Student: The target is an HPt domain-containing protein from Cytophagales.

Target sequence: MYQLISPQTIIQYFGDDDKEMLQEMVQIILDTNLNDLKHLHPHYEEKDFSSIKKKCHKAKPSMSYVGAVETRKLLEKIESDLENSRPTYEVLLEHIHIIDKELKHFLDNL

Starting nanobody sequence: QVQLVESGGGLVQPGGSLRLSCAASGFYFRLYGMNWVRQPPGKGLEWVSGIDVGGDFTTYADSVEGRFTIIRDNDKKMVYLQMTSLKTEDTAVYYCARETSLGASEDLDDLSVEGQGTQVTVSS

A model of the two together, with the target as the first chain:
Amino acid sequence: MYQLISPQTIIQYFGDDDKEMLQEMVQIILDTNLNDLKHLHPHYEEKDFSSIKKKCHKAKPSMSYVGAVETRKLLEKIESDLENSRPTYEVLLEHIHIIDKELKHFLDNL
Amino acid sequence: QVQLVESGGGLVQPGGSLRLSCAASGFYFRLYGMNWVRQPPGKGLEWVSGIDVGGDFTTYADSVEGRFTIIRDNDKKMVYLQMTSLKTEDTAVYYCARETSLGASEDLDDLSVEGQGTQVTVSS
């Protein structure tokens, strides 16, 4: 059912007894990390690698807390070679769209 | 409504120690990284330290590393800043600040300063 996130990891960190808190946790990730990562193309065009690095770095804890280990690895790879990271970013974008759907599905099945 | 209440400031001699406290309410404290920022006299805000939701990842400005320790207590909804080896340049109003996400940040643009702050004065 889940390709990238881990409901077991989410429950391990946050518990499963406060659905409103879990909804807020998901909303934070959607509104901050995923939104930022969906919109890095202008930063690549402007060669603003410091903004790319900052937004990837900021997203890593959230990917760990939802169990998205493979997505976290992509973020680390981007940070390790910012100037050549455009192909890795395209793969990350695929992950971001999947994670968006999976987090929403996780909330629906609580 | 988000409330952050700082306390524990005071007058201390160089080389002294203080422990600042921040009481949080009005939000799910355990979902947000927390930070300390400070405003020296006549200057803008500067970031001091941050801590993630789990308490395992901490960061410090170079000027305070090795002297300050950030701690959080999710059960009590408290953040602390343990300060040692204080210097006159540490004189400032100290604020705790809520992160916009689950991680710790070094970027003032990602922080929300809500409280009145607590004055730390390091002077002979």
């Amino acid at each position: 059912m889940y390709q990238l996130i881990s409901p077991q990891t989410i429950i391990q960190y946050f518990g499963d007894d406060d659905k409103e808190m879990l909804q807020e946790m998901v909303q934070i990730i959607l509104d901050t990390n995923l939104n930022d990562l969906k919109h890095l193309h202008p930063h690549y065009e402007e060669k603003d690698f410091s903004s790319i690095k900052k937004k990837c770095h900021k997203a890593k804890p959230s990917m760990s807390y939802v169990g998205a280990v493979e997505t976290r690895k992509l973020l680390e790879k981007i940070e390790s070679d910012l100037e050549n990271s455009r192909p890795t970013y395209e793969v990350l974008l695929e992950h971001i769209h999947i994670i968006d759907k999976e987090l929403k599905h996780f909330l629906d099945n609580l | 409504q988000v409330q952050l209440v700082e306390s524990g400031g005071g007058l201390v001699q160089p080389g002294g120690s203080l422990r600042l406290s921040c009481a949080a309410s009005g939000f799910y404290f355990r979902l947000y990284g927390m930070n300390w920022v400070r405003q020296p006299p006549g200057k803008g805000l500067e970031w001091v330290s941050g801590i993630d939701v789990g308490g395992d990842f901490t960061t410090y400005a170079d000027s305070v590393e090795g002297r300050f320790t950030i701690i959080r207590d999710n059960d009590k909804k408290m953040v602390y800043l343990q300060m040692t080896s204080l210097k006159t340049e540490d004189t400032a109003v100290y604020y705790c600040a809520r992160e916009t996400s689950l991680g710790a940040s070094e970027d003032l643009d990602d922080l929300s300063v809500e409280g009145q702050g607590t004055q730390v004065t390091v002077s002979s």

All structures and effects on binding discussed here are computed predictions, not laboratory measurements. How does the first candidate fare, with binder mutations L102V+G103A?

Tutor: It is a poorer predicted binder, so the start remains the parent sequence. Binder L102 rests against target F14, I28 and Y65, whereas the shorter valine meets S62 and Y65. Alanine fits closer to target P61, but binder T100 loses its hydrogen bond to target K58. Reduced hydrophobic reach may be the cost, though the two mutations are not separated.

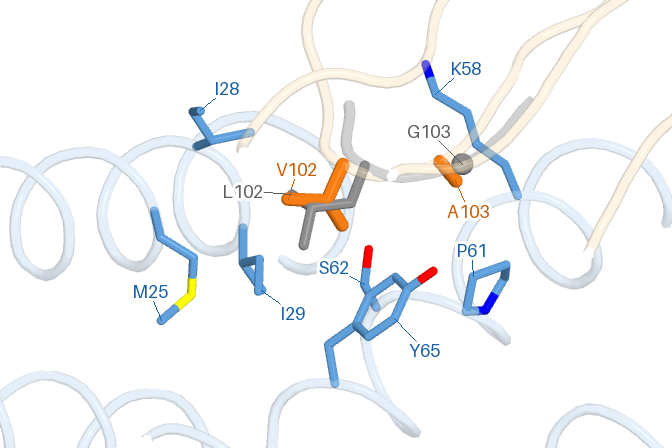
L102V+G103A, with old side chains in gray, new ones in orange and target residues, including I28, P61 and Y65, in blue. Dashes in these pictures mark polar contacts in a single prediction; only those that persist from model to model count as bonds in the text.

Student: What about Y28E+V53W+L102W+G103F?

Tutor: That is a far poorer predicted binder, and it cannot be placed reliably on the target. Three new aromatic side chains may crowd the interface, and glutamate replaces a tyrosine lying against the target's acidic D18, E20 and E24. Both crowding and repulsion are only inferences.

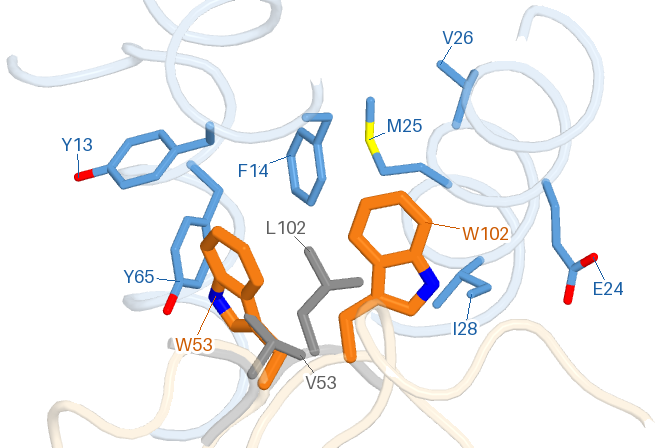
L102W and V53W, laid onto the parent sequence's pose, near target F14, M25, I28 and Y65.

Student: And Y28R+Y32N+D52Y+D107E?

Tutor: A poorer predicted binder results. Binder R28 forms salt bridges with target D18 and E24, and binder E107 forms one with target K54. However, the packing of both original tyrosines disappears, and binder L31 loses touch with target F14 and I28. The new charge pairs apparently do not make up for the losses.

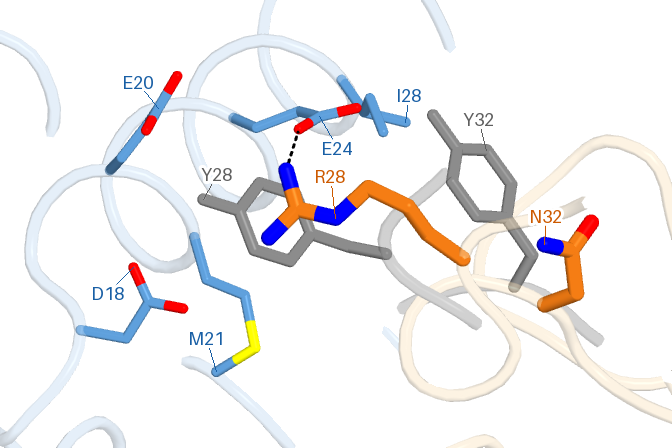
Y28R and Y32N beside target D18, E20, M21, E24 and I28.

Student: What does L31R+T100N do?

Tutor: It makes a far poorer predicted binder, with no dependable placement. In the parent sequence, L31 nestles among target F14, M21, E24, M25 and I28, and T100 hydrogen-bonds to target K58. Burying arginine's charge in that mostly greasy pocket is probably costly, although T100N may contribute.

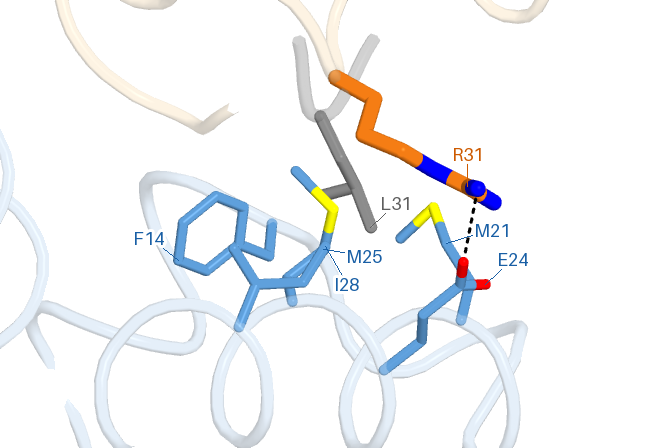
L31R with target F14, M21, E24, M25 and I28.

Student: How does T100Q+S101L compare?

Tutor: This candidate is a poorer predicted binder. Leucine settles against target T32 and K58, which serine only grazes, but glutamine does not keep threonine's hydrogen bond to K58. Binder L102 also trades target I28 and Y65 for I29, so the local gain may come at its neighbours' expense.

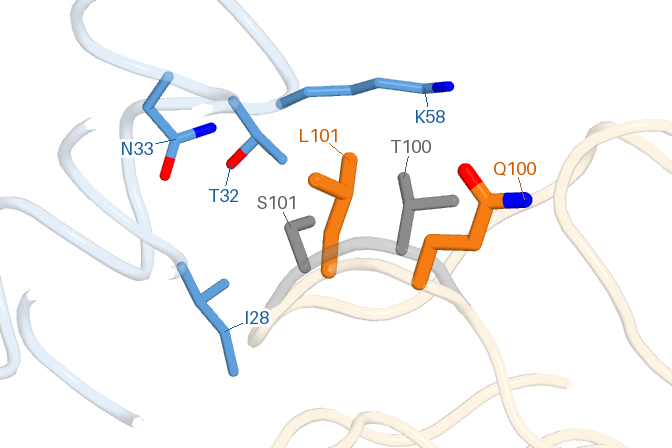
T100Q+S101L near target I28, T32, N33 and K58.

Student: What happens with L31I?

Tutor: It is a better predicted binder and becomes the parent sequence. Isoleucine touches the same target residues as leucine, so its different branching may simply fit the pocket better. Nearby, binder R30 and V53 gain contact with target F14, and binder D52 with target Y65. The improvement comes despite lost hydrogen bonds to target D18 and K58.

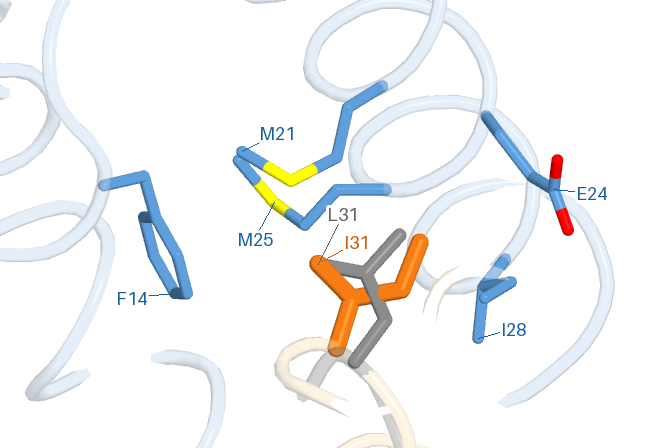
L31I among target F14, M21, E24, M25 and I28.

Student: And I31V+D52N+F57P+S101I on that background?

Tutor: Together they give a poorer predicted binder. Valine, a carbon smaller than isoleucine, keeps only target M21 and M25, which suggests an underfilled pocket. Binder N52 preserves aspartate's contacts with target Y65, but the backbone of binder G54 loses its hydrogen bond there. With four mutations at once, no single one can take the blame.

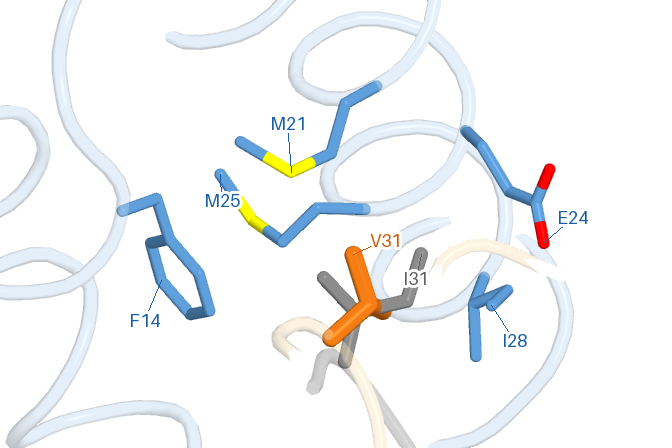
I31V with target F14, M21, E24, M25 and I28.

Student: What comes of D52S+G54Y?

Tutor: The pair yields a better predicted binder, and both mutations join the parent sequence. Serine retains the hydrogen bond and packing with target Y65. Binder Y54 keeps glycine's backbone hydrogen bond while laying a ring against target Y13 and Y65. Binder D56 now engages Y65 too, and binder E99 forms a salt bridge with target K58. Enclosing the target's Y65 more fully plausibly helps.

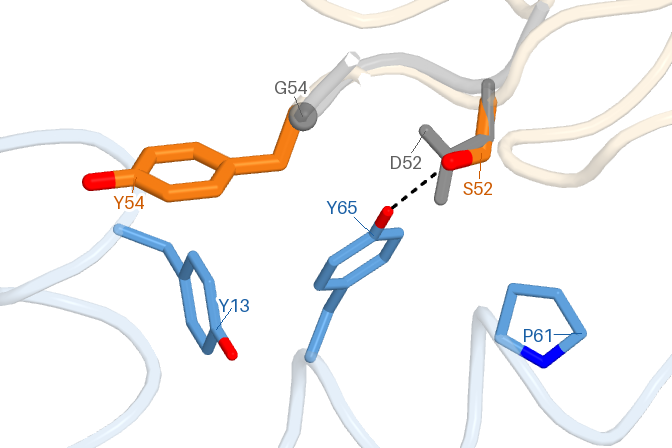
D52S+G54Y beside target Y13, P61 and Y65.

Student: How about S52W+D56M+E99D+E106Q?

Tutor: It is a poorer predicted binder. Tryptophan reaches target K60, P61 and Y65, but the hydrogen bonds from binder positions 52 and 56 to Y65 vanish. So do the salt bridge from binder 99 to target K58 and the hydrogen bond from binder 106 to target H57. Added bulk seems a poor exchange for these polar links.

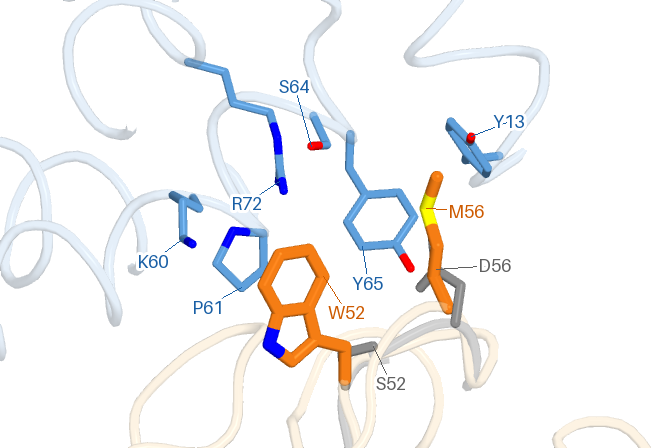
S52W and D56M near target K60, P61, S64 and Y65.

Student: Where does S52R+V53Y land?

Tutor: It comes out a far poorer predicted binder. Arginine lies against target P61, and tyrosine engages target Y13 and F14, but both positions let go of target Y65. Binder Y54 loses its backbone hydrogen bond to that residue as well. The larger side chains may disrupt the close fit around it.

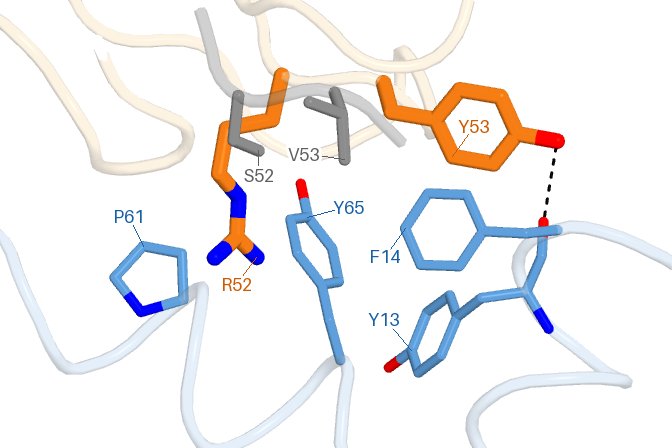
S52R+V53Y with target Y13, F14, P61 and Y65.

Student: What about Y54F alone?

Tutor: It is a comparable predicted binder, and the parent sequence stays. Phenylalanine still covers target Y13 and Y65 and adds F14, while the backbone hydrogen bond and some neighbouring packing drop away. The tyrosine hydroxyl therefore looks dispensable.

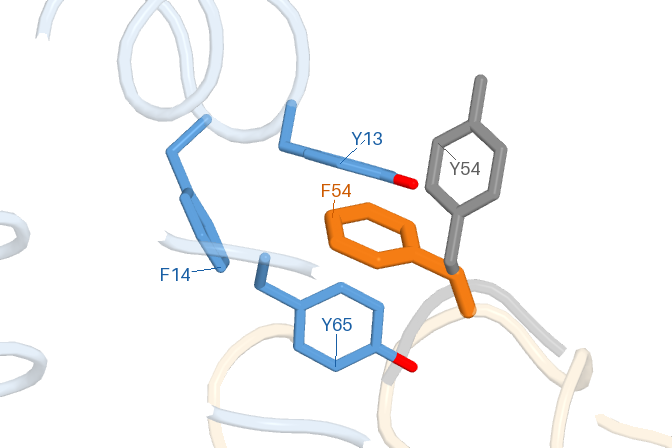
Y54F beside target Y13, F14 and Y65.

Student: And S52V+Y54P?

Tutor: That candidate is a far poorer predicted binder. Valine has no hydroxyl and only brushes target Y65. Proline still touches target Y13 and Y65, but it has no backbone NH and restricts the loop's shape. Binder positions 52, 54 and 56 all lose their hydrogen bonds to Y65, a likely reason for the drop.

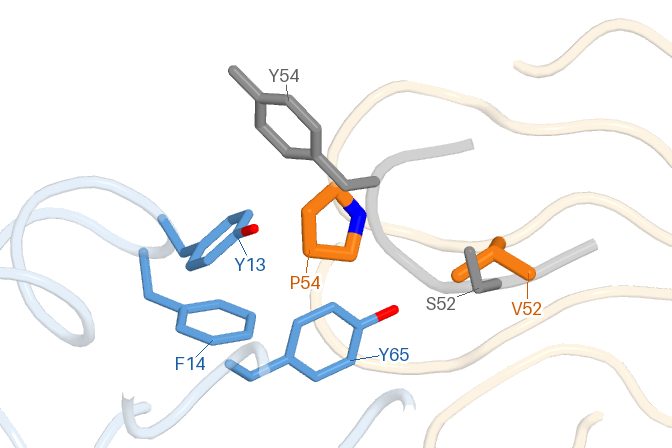
S52V+Y54P near target Y13, F14 and Y65.

Student: What does R30Y+L102F give?

Tutor: It gives a far poorer predicted binder. Binder Y30 keeps target M21 but lacks arginine's contact with F14 and hydrogen bond to the Y13 backbone. Binder F102 retains leucine's target partners, M25, I28, I29 and Y65, and adds S62. Links to target K58 and H57 break elsewhere, so the larger ring may shift its loop, though the contacts do not settle which mutation matters.

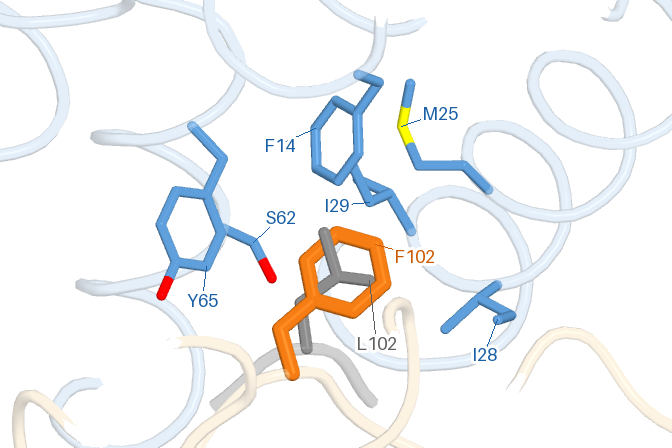
L102F among target M25, I28, I29, S62 and Y65.

Student: How does V53T+Y54F fare?

Tutor: As a predicted binder it is about level with the parent sequence, which is kept. Threonine, similar in size to valine, holds target Y65 but loses F14, which binder F54 picks up. New packing against target K60 and P61 may offset lost hydrogen bonds to target Y13 and H57.

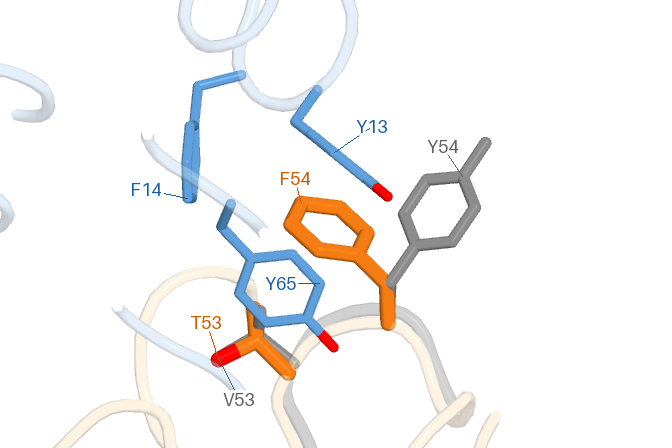
V53T+Y54F with target Y13, F14 and Y65.

Student: What is the effect of I31W?

Tutor: The result is a far poorer predicted binder, with no trustworthy arrangement of the complex. This mutation stands alone, so the effect belongs to binder position 31. Tryptophan is probably too large for the space isoleucine occupies between target F14, M21, M25 and I28.

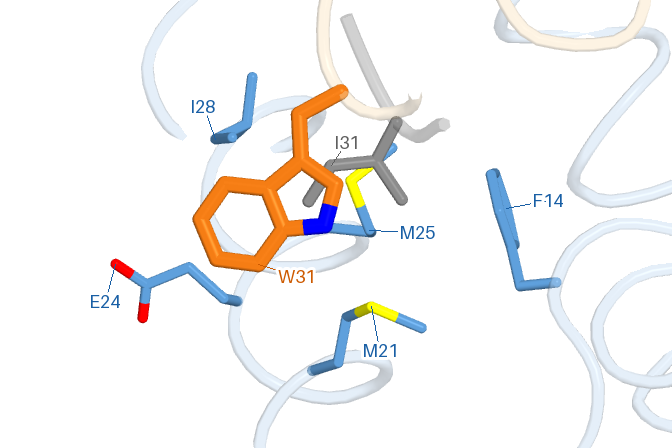
I31W with target F14, M21, E24, M25 and I28.

Student: And I31H+V53L+Y54L+L102I?

Tutor: This is also a far poorer predicted binder, too uncertainly placed for its contacts to be read. Histidine puts a polar ring at the binder's pocket-filling position, while Y54L removes the ring facing target Y13 and Y65. Either could hurt, as could the reshaping at binder positions 53 and 102.

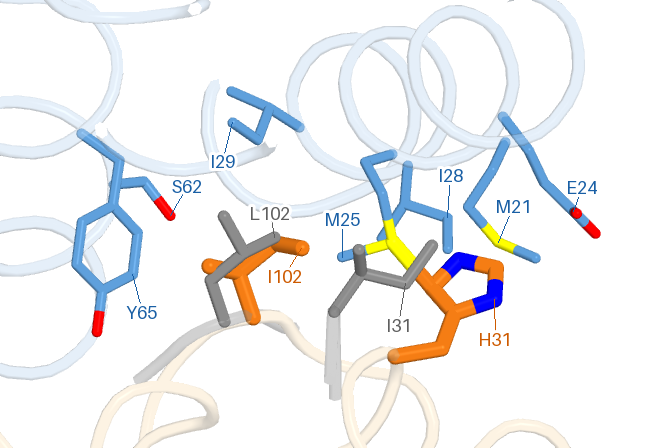
I31H and L102I near target M21, M25, I28, I29 and Y65.

Student: What about I31G?

Tutor: Glycine makes it a far poorer predicted binder, again without a reliable position on the target. No side chain remains to make isoleucine's contacts, and the loop may become more flexible. Taken with I31W, this suggests that the pocket needs filling, but within a narrow size range.

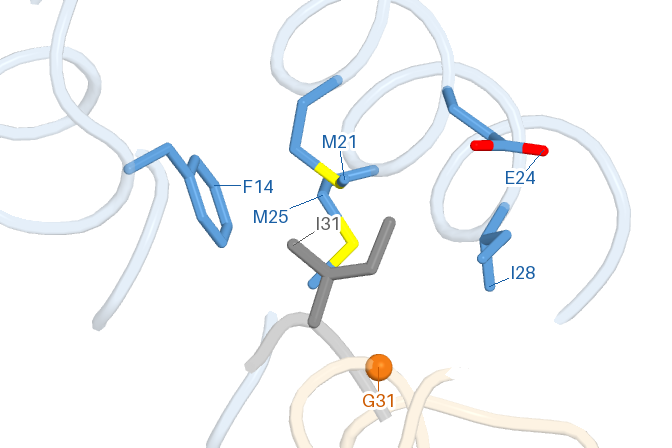
I31G with target F14, M21, E24, M25 and I28.

Student: How does Y28M+R30G+Y54W+E99D turn out?

Tutor: It is a better predicted binder, and all four mutations are kept. Binder M28 lies along target E20, M21 and E24 without tyrosine's hydrogen bond, and G30 gives up nearly all of arginine's contacts. Binder W54 maintains the contacts with target Y13 and Y65, and D99 here keeps the salt bridge with target K58. Binder S52, F57 and T59 gain packing against target P61, K60 and H57, respectively. A broader ring or a resettled loop may help, but the contacts do not clearly explain the gain.

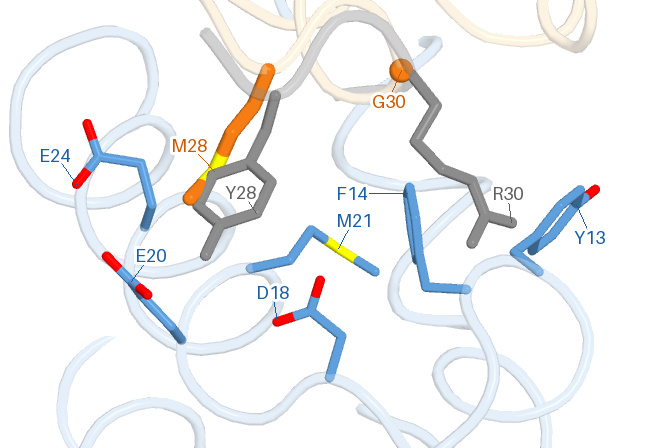
Y28M and R30G beside target Y13, F14, D18, E20, M21 and E24.

Student: Which candidate is best overall?

Tutor: That last one, a far better predicted binder than the start, with a confidently modelled interface. It carries Y28M+R30G+L31I+D52S+G54W+E99D.

Final sequence: QVQLVESGGGLVQPGGSLRLSCAASGFMFGIYGMNWVRQPPGKGLEWVSGISVWGDFTTYADSVEGRFTIIRDNDKKMVYLQMTSLKTEDTAVYYCARDTSLGASEDLDDLSVEGQGTQVTVSS

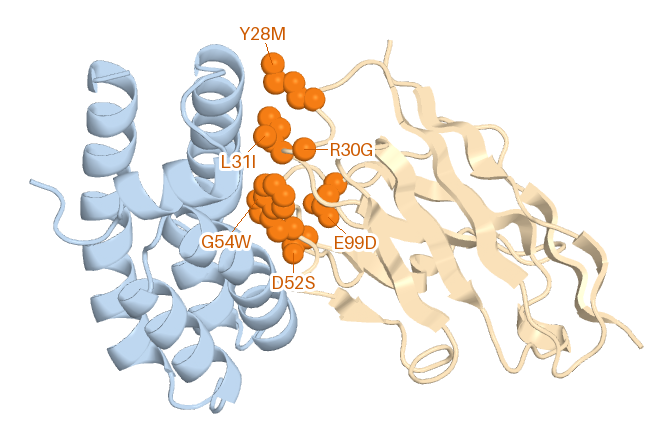
The whole final complex, with the target in pale blue, the binder in pale orange and side chains that differ from the start as orange spheres.

Student: So what does this target want from a binder?

Tutor: The predictions favor medium-sized hydrophobic side chains against its helices. The clearest case is isoleucine at binder position 31, among target F14, M21, E24, M25 and I28. Binder L102 covers the adjoining target M25, I28, I29 and Y65. Every candidate replacing it fares worse, though always with other mutations present.

Around target Y65, they favor packing combined with hydrogen bonds. The binder supplies these through a small polar serine at 52, a compact valine or threonine at 53, an aromatic residue at 54 that also reaches target Y13, and aspartate at 56. Further along, binder D99 and T100 pair with target K58, binder E106 with target H57, and binder D107 with target K54, so acidic and hydrogen-bonding groups appear to suit that stretch.

The predictions argue against emptying or overfilling the pocket at binder position 31 and, less directly, against polar groups there, bulky residues at 52, 53 or 102, and proline at 54. Extra salt bridges do not appear to compensate when hydrophobic packing is lost.